The starting design is a 73-residue minibinder set against a rhodanese domain-containing protein from Pseudomonadota. All structures and binding effects described here are computed; none has been measured.

Target: MSCFHRLHVELMGKSNPQVCGVSRLTAEPISIGARQAWSLMQAETSAKLIDTRSTVEYVMIGHPQGAVHIPWQDDPDWACNPRFTEDIQSLIADDEDKTDGGHSPPILLICRCGERSLEAGKRLMADGLENVYNVESGFEGPLDDKRQRSSVSGWRFDGLPWQQF

Starting design: GESTYERLRRYKKRLTKKYGINFAASFDKIERLAEETGIIDPDDFVERYAEEVGIADPDDLEVVKSYFQSLQQ

Here is the predicted structure of the unmutated complex.
């Protein structure tokens, strides 16, 4: 059960100490299934579902209903988005104040199969945001042994609402 | 100029007209060819994809390149 691109990495004996500037000791977001994420969004109107995929994926493949698109890596340089935390903080501020006792709204991150959004969530937590979740298996889910997606797990496999342009 | 969303939306509309509703099969082919060839360089991949599929339209190949790069992330 893997995302795509299973070959590539030189994983023999050496680790890459820097992955888009996120420390290996950074706290991790809470792991959550797609159905649980959807239920949380229904229960908490302040919750934000963030689609962290590239623009080509968001537009061409489709995306979860209600997601706000803030890519973690995208054209043209595919570097990790240096404004990622700031853009999410702006999104939260624009939804305006809720209560003065304000607890952080849930921030739910989703990508293709859960790997990029995990990395993005670590960045948010390193920058001090709380209540951060990573959607396991993402939107499309991992490839199965027949090289098909959305056949094992993920937002589409669970039958949750999604849309295309 | 034109935003990335607007450009991709326009390309999606054109691709749907050109290949029908089932252009998802084209994206499966991108993923399969990328794994089969092991090509890492996006320009080399697009060149191989264009030869394999017989596509010469630069706008279509730009979308192929972007999707291929998304697979490497």
């Amino acid at each position: 059960m893997s995302c795509f691109h299973r070959l590539h990495v030189e994983l023999m004996g050496k680790s890459n100490p820097q992955v888009c500037g996120v420390s290996r000791l950074t706290a991790e977001p809470i792991s959550i299934g797609a159905r649980q994420a959807w239920s949380l969004m229904q229960a908490e109107t302040s919750a934000k579902l963030i689609d962290t995929r590239s623009t080509v994926e968001y537009v061409m493949i489709g995306h979860p209903q209600g997601a706000v698109h803030i890519p973690w890596q995208d054209d043209p340089d595919w570097a990790c988005n240096p404004r990622f935390t700031e853009d999410i903080q702006s999104l939260i501020a624009d939804d305006e104040d809720k209560t003065d006792g304000g607890h952080s709204p849930p921030i739910l991150l989703i990508c293709r199969c859960g790997e990029r959004s995990l990395e993005a969530g670590k960045r948010l937590m390193a920058d001090g945001l709380e209540n951060v979740y990573n959607v396991e298996s993402g939107f499309e889910g991992p490839l199965d042994d027949k090289r098909q997606r959305s056949s094992v797990s993920g937002w589409r496999f669970d039958g949750l609402p999604w849309q295309q342009f | 100029g034109e935003s990335t969303y607007e450009r991709l939306r326009r390309y999606k509309k054109r691709l749907t007209k050109k290949y029908g509703i089932n252009f998802a099969a084209s994206f499966d082919k991108i993923e399969r060819l990328a794994e089969e060839t092991g090509i890492i360089d996006p320009d080399d991949f697009v060149e191989r994809y264009a030869e394999e599929v017989g596509i010469a339209d630069p706008d279509d190949l730009e979308v192929v390149k972007s999707y291929f790069q998304s697979l490497q992330q």

Binder helix 1 lies along the target helix carrying T55, V56, V59 and M60. Helix 2 reaches the target's F4 and forms salt bridges with its R147 and R149, while helix 4 and the binder's tail meet the target's D75, W78 and R112. Mutations always refer to the binder, and each candidate is built from and compared with the running best.

## Candidate 1

What does A34->G/S70->N do in helices 2 and 4?

Prediction: Binding is weaker. Glycine gives up alanine's contact with target F4. Asparagine trades serine's hydrogen bonding with target R112 for bonds to S54 and D75, and the binder repositions. Either mutation could be responsible.

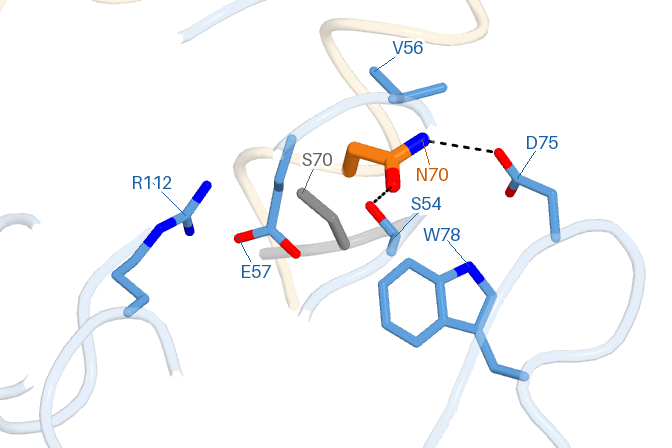
S70->N beside target S54, D75 and R112, with the old side chain gray, the new one orange and target residues blue. Here and below, any dashes link polar atoms that lie close in one sampled model; the discussion ignores those that don't recur across predictions.

## Candidate 2

How does Y5->F fare in helix 1?

Prediction: The loss is large. The ring still meets target Y58, V59 and F165, but loses T55 and the hydrogen bond to H69. Phenylalanine lacks only tyrosine's hydroxyl, so that group probably helps seat the helix.

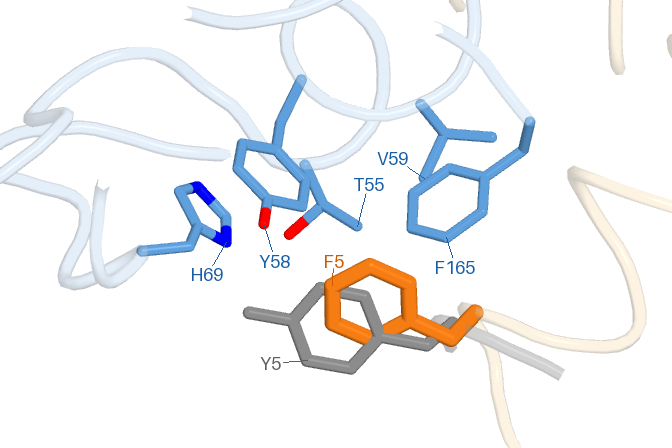
Y5->F with target T55, Y58, V59, H69 and F165.

## Candidate 3

What follows from E31->W in helix 2?

Prediction: The candidate is far inferior by the score. Glutamate touched target F4 and paired with R149; with tryptophan, the binder cannot be placed reliably. A bulky, neutral ring may suit this positively charged patch poorly.

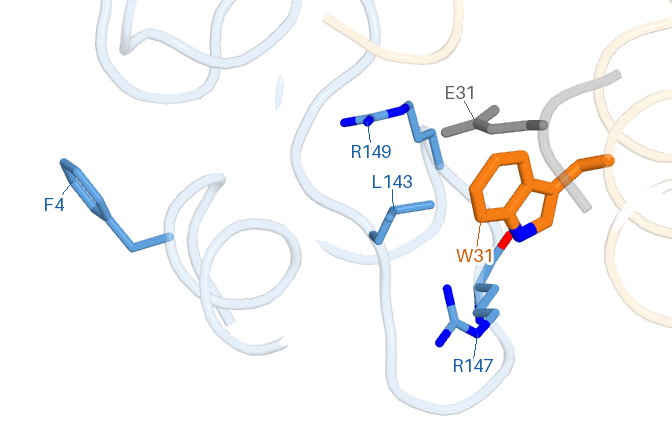
E31->W near target F4, R147 and R149.

## Candidate 4

What is the effect of L8->I in helix 1?

Prediction: Binding is much weaker. Leucine nestled against target T55, V56 and V59, whereas isoleucine leaves the binder's placement uncertain. Both are hydrophobic and equal in size, so branching nearer the backbone may spoil the fit.

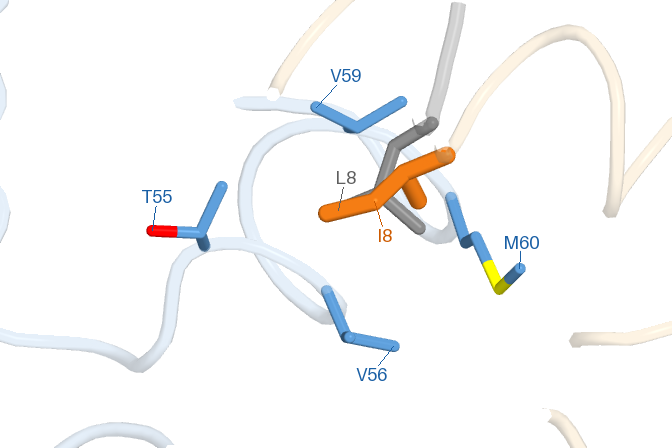
L8->I against target T55, V56, V59 and M60.

## Candidate 5

How does Q73->I affect the binder's tail?

Prediction: It brings a large loss. Glutamine hydrogen-bonded to the target's own Q73 and rested against W78 and R116. Isoleucine cannot make that side-chain bond and only grazes target H8 and R112 as the binder moves, suggesting a lost polar anchor.

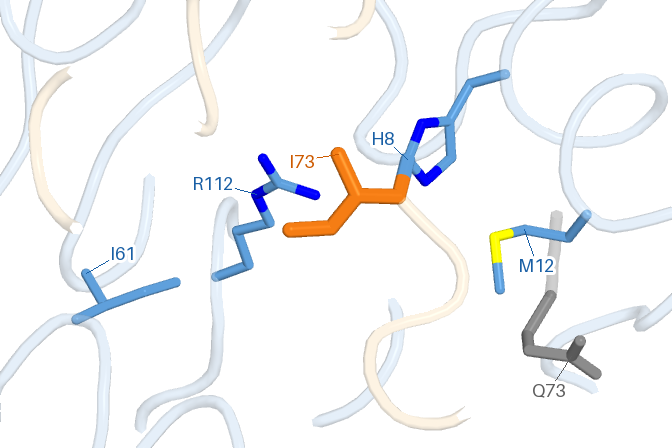
Q73->I, with the old binder overlaid on the new pose, near target H8 and R112.

## Candidate 6

What happens with S66->G/L71->M in helix 4?

Prediction: Binding is far weaker. Glycine drops serine's contact with target V56 and hydrogen bond to D75, while methionine leaves target F4 and merely brushes R112. The binder shifts, and the two effects cannot be separated.

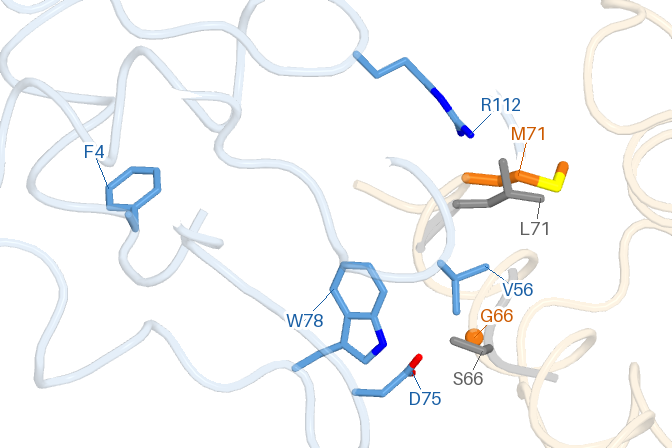
S66->G/L71->M with target F4, V56, D75 and R112.

## Candidate 7

Where does Y67->V in helix 4 lead?

Prediction: It is inferior by the score. Tyrosine lay against target E57 and I61; valine meets V56 and M60 instead, and the binder resettles. Valine may be too short here, or too poor a helix former.

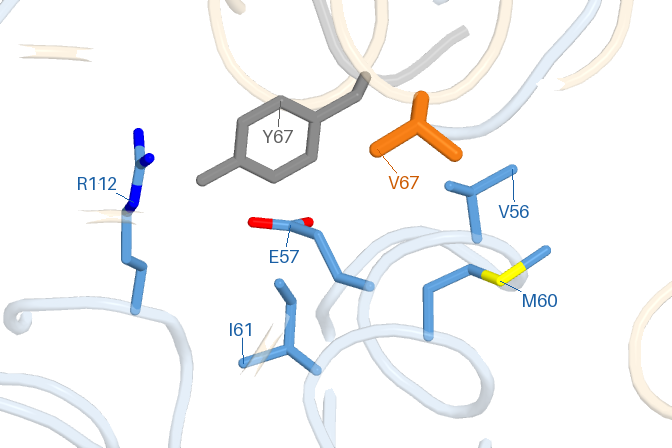
Y67->V among target V56, E57, M60 and I61.

## Candidate 8

What comes of I40->L/L71->F, in a loop and helix 4?

Prediction: Binding is about unchanged. Position 40 goes from skimming target H8 to contacting E10 and L11, and position 71 moves from F4 to H5 and R112. Losses elsewhere, including binder F27's hold on target M60 and I61, may offset the new contacts.

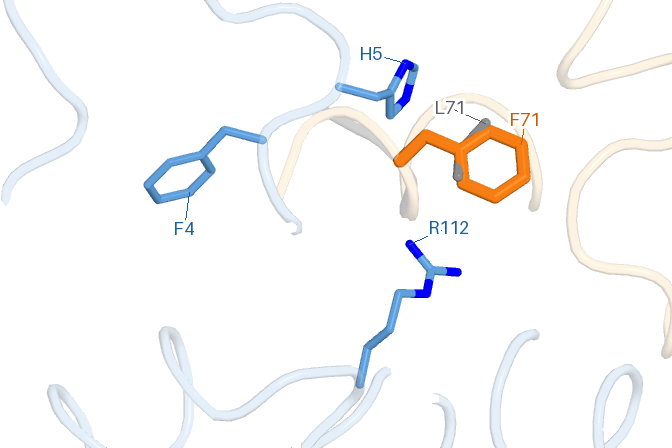
L71->F near target F4, H5 and R112.

## Candidate 9

How does R32->Q play out in helix 2?

Prediction: Binding is stronger, and this becomes the running best. Both side chains only brush target R147, so the contacts do not explain the gain. Removing a positive charge near that arginine may ease repulsion.

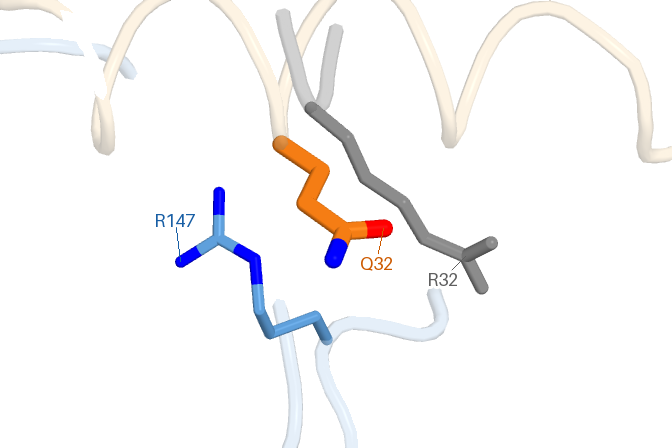
R32->Q beside target R147.

## Candidate 10

What does L8->G/Q73->R do in helix 1 and the tail?

Prediction: The loss is large, and the binder's position becomes doubtful. Glycine removes the side chain that covered target T55, V56, V59 and M60. Arginine puts a positive charge where glutamine lay against target R116. Either could contribute.

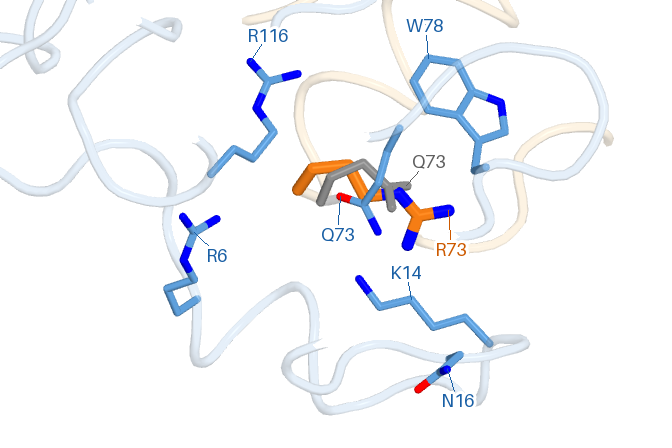
Q73->R with target Q73, W78 and R116.

## Candidate 11

How does A24->S/Y67->L fare in helices 2 and 4?

Prediction: It is superior by the score, so both mutations are kept. Alanine hardly reached the target; serine hydrogen-bonds to target Q164 and the backbone of I61, and through its own backbone to R156. Leucine keeps tyrosine's contact with target V56 and exchanges E57 and I61 for M60. Valine met the same residues and did worse, so those contacts alone cannot explain the gain, and neither mutation can be credited separately.

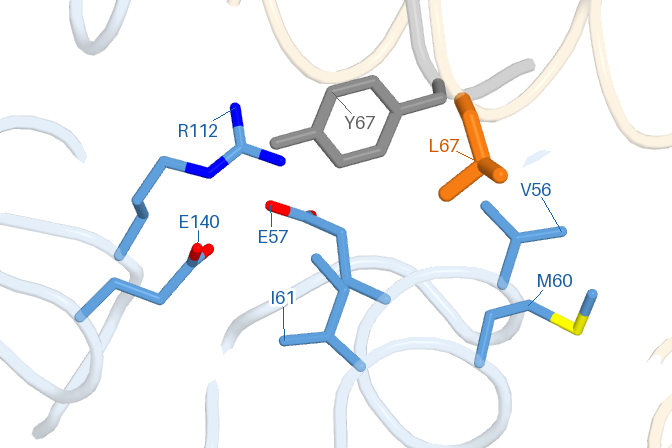
Y67->L among target V56, E57, M60 and I61.

## Candidate 12

What follows from S66->Q/Q69->H in helix 4?

Prediction: Binding is much weaker. Serine's hydrogen bond to target D75 and glutamine's to W78 both disappear, and neither replacement finds a lasting partner. Being polar is apparently not enough without the matching geometry.

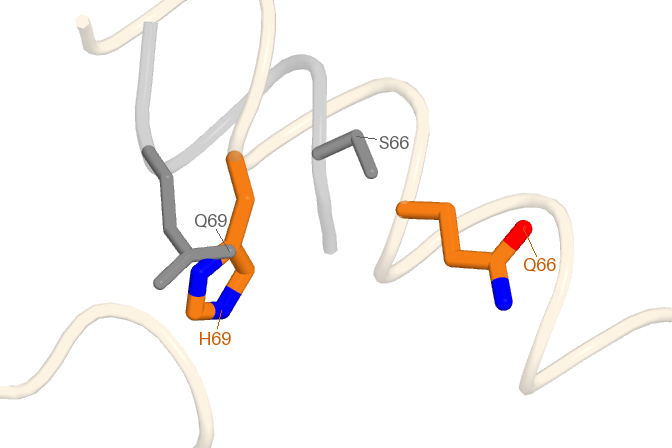
S66->Q/Q69->H, with the old binder overlaid on the new pose.

## Candidate 13

What is the effect of S66->W/L71->D in helix 4?

Prediction: The result is far inferior by the score. Serine's contacts with target V56 and D75 vanish, as does leucine's light touch on F4, R112 and R149. Neither new residue engages the target, and the binder moves, perhaps because tryptophan cannot fit.

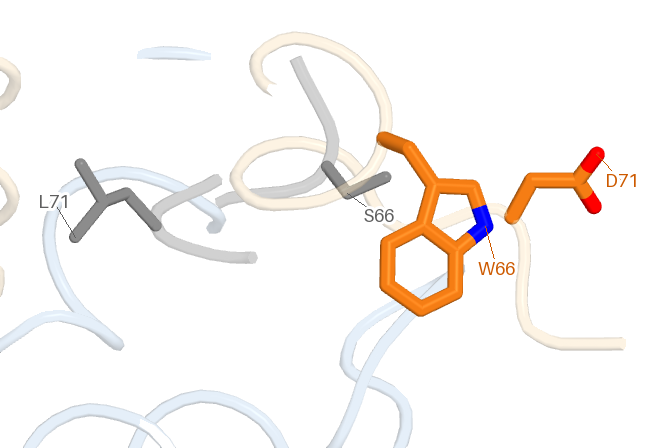
L71->D/S66->W, with the old binder overlaid on the new pose.

## Candidate 14

What happens with K12->M/F23->Y in helices 1 and 2?

Prediction: There is a large loss, with no dependable placement of the binder. Both original residues leaned on target M60, and lysine also hydrogen-bonded to its backbone. Methionine's side chain cannot donate that bond, and tyrosine adds a hydroxyl near a hydrophobic surface; either might be costly.

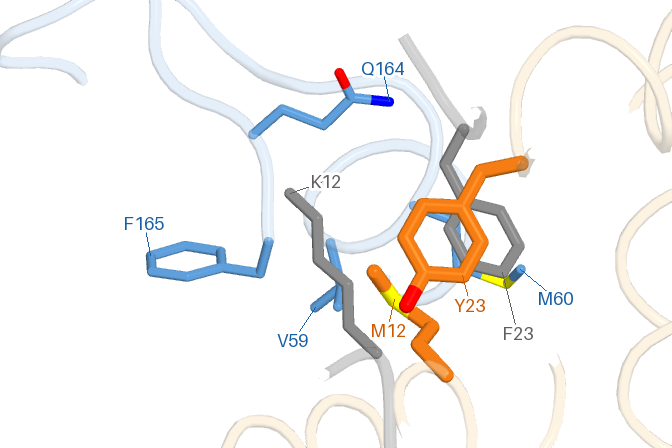
K12->M/F23->Y around target V59, M60, Q164 and F165.

## Candidate 15

Where does S26->A in helix 2 lead?

Prediction: Binding is far weaker. Serine sat against target Q148 and R149, with a backbone-to-backbone hydrogen bond to R149. Alanine loses these contacts as the binder shifts. It could make the same backbone bond, so the hydroxyl's role may be indirect.

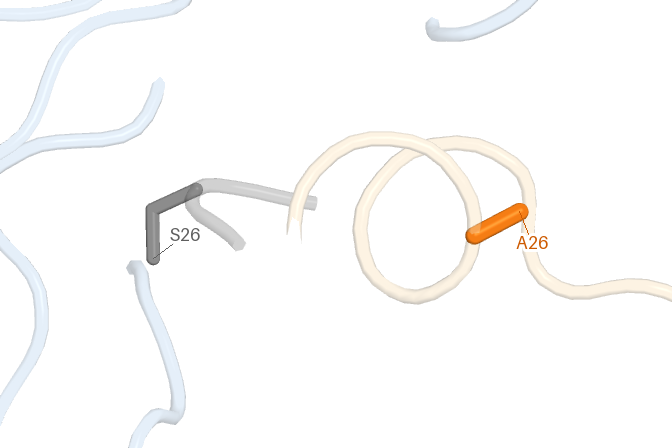
S26->A, with the old binder overlaid on the new pose.

## Candidate 16

What comes of S66->K in helix 4?

Prediction: It causes a large loss. Lysine might in principle pair with target D75, yet it keeps neither serine's hydrogen bond there nor its contact with V56. This lone mutation, consistent with the earlier pairs, suggests the site needs serine's short reach and hydroxyl.

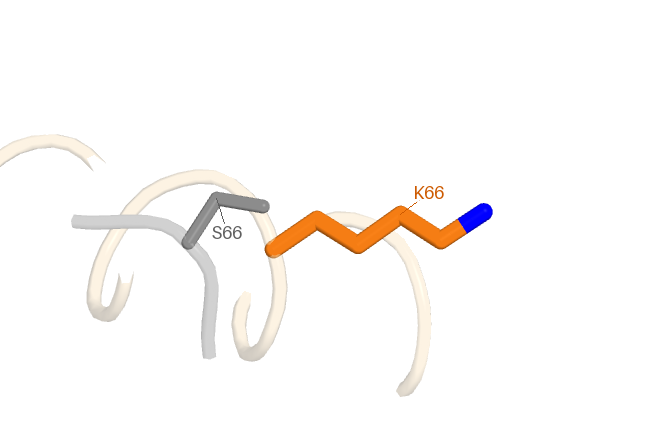
S66->K, with the old binder overlaid on the new pose.

## Candidate 17

How does D60->F play out in helix 4?

Prediction: It gives a gain and is carried forward. Neither side chain holds a contact with the target, so the effect is presumably indirect. Elsewhere, binder F27 now meets target E57 and R112, and binder D28 forms a salt bridge with R112, though a few other contacts lapse.

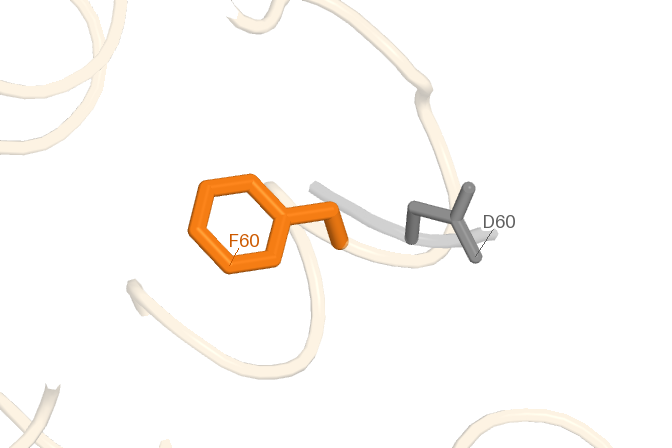
D60->F, with no target residue close enough to be drawn.

## Candidate 18

What does Q32->R/E35->F do in helix 2?

Prediction: It is about level by the score, and the running best stays. Arginine, like glutamine, only skirts the target. Phenylalanine replaces glutamate's salt bridge to target R147 with contact against the same residue, which may compensate, since rings can stack on arginine.

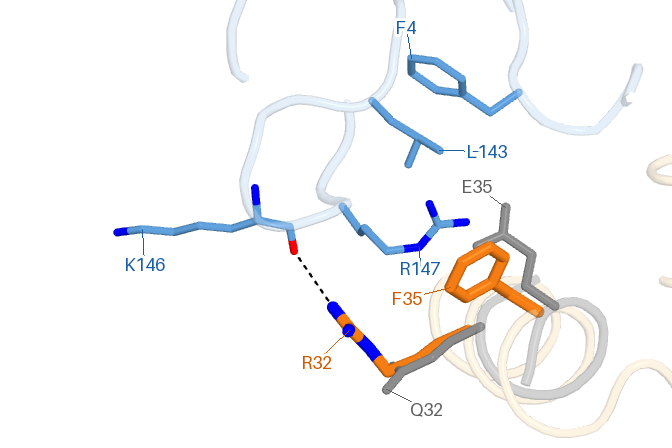
E35->F/Q32->R near target F4, K146 and R147.

## The resulting design

The overall best is candidate 17, carrying A24->S/R32->Q/D60->F/Y67->L. Its predicted binding is far stronger than the starting design's, and its interface is modelled with confidence.

Final design: GESTYERLRRYKKRLTKKYGINFSASFDKIEQLAEETGIIDPDDFVERYAEEVGIADPDFLEVVKSLFQSLQQ

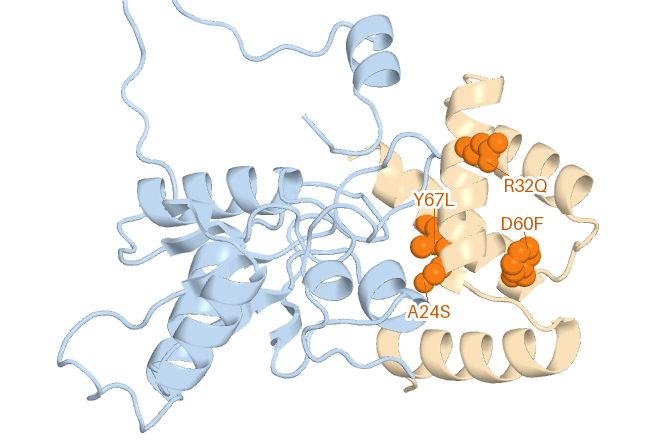
The whole final complex, with the target pale blue, the binder pale orange and side chains that differ from the start as orange spheres.

The predictions favor hydrophobic cover for the target's T55 to I61 stretch, supplied by binder L8, F23, F27, V63 and L67, with K12 hydrogen-bonding to the target backbone. Position 8 prefers leucine to isoleucine. Position 5 prefers tyrosine to phenylalanine, although its bond to target H69 is absent from the final model.

Facing target R112, R147 and R149, they favor acidic binder residues: D28, E31 and, less strictly, E35. Neutral glutamine at 32 and phenylalanine at 60 help without firm contacts of their own. Around target S54, Q73, D75 and W78, the favored partners are hydrogen-bonding ones, with serine at binder positions 66 and 70 and glutamine at 69 and 73.

The predictions argue against tryptophan at 31, valine at 67, isoleucine at 73, and replacing the small, polar serines at 26 and 66.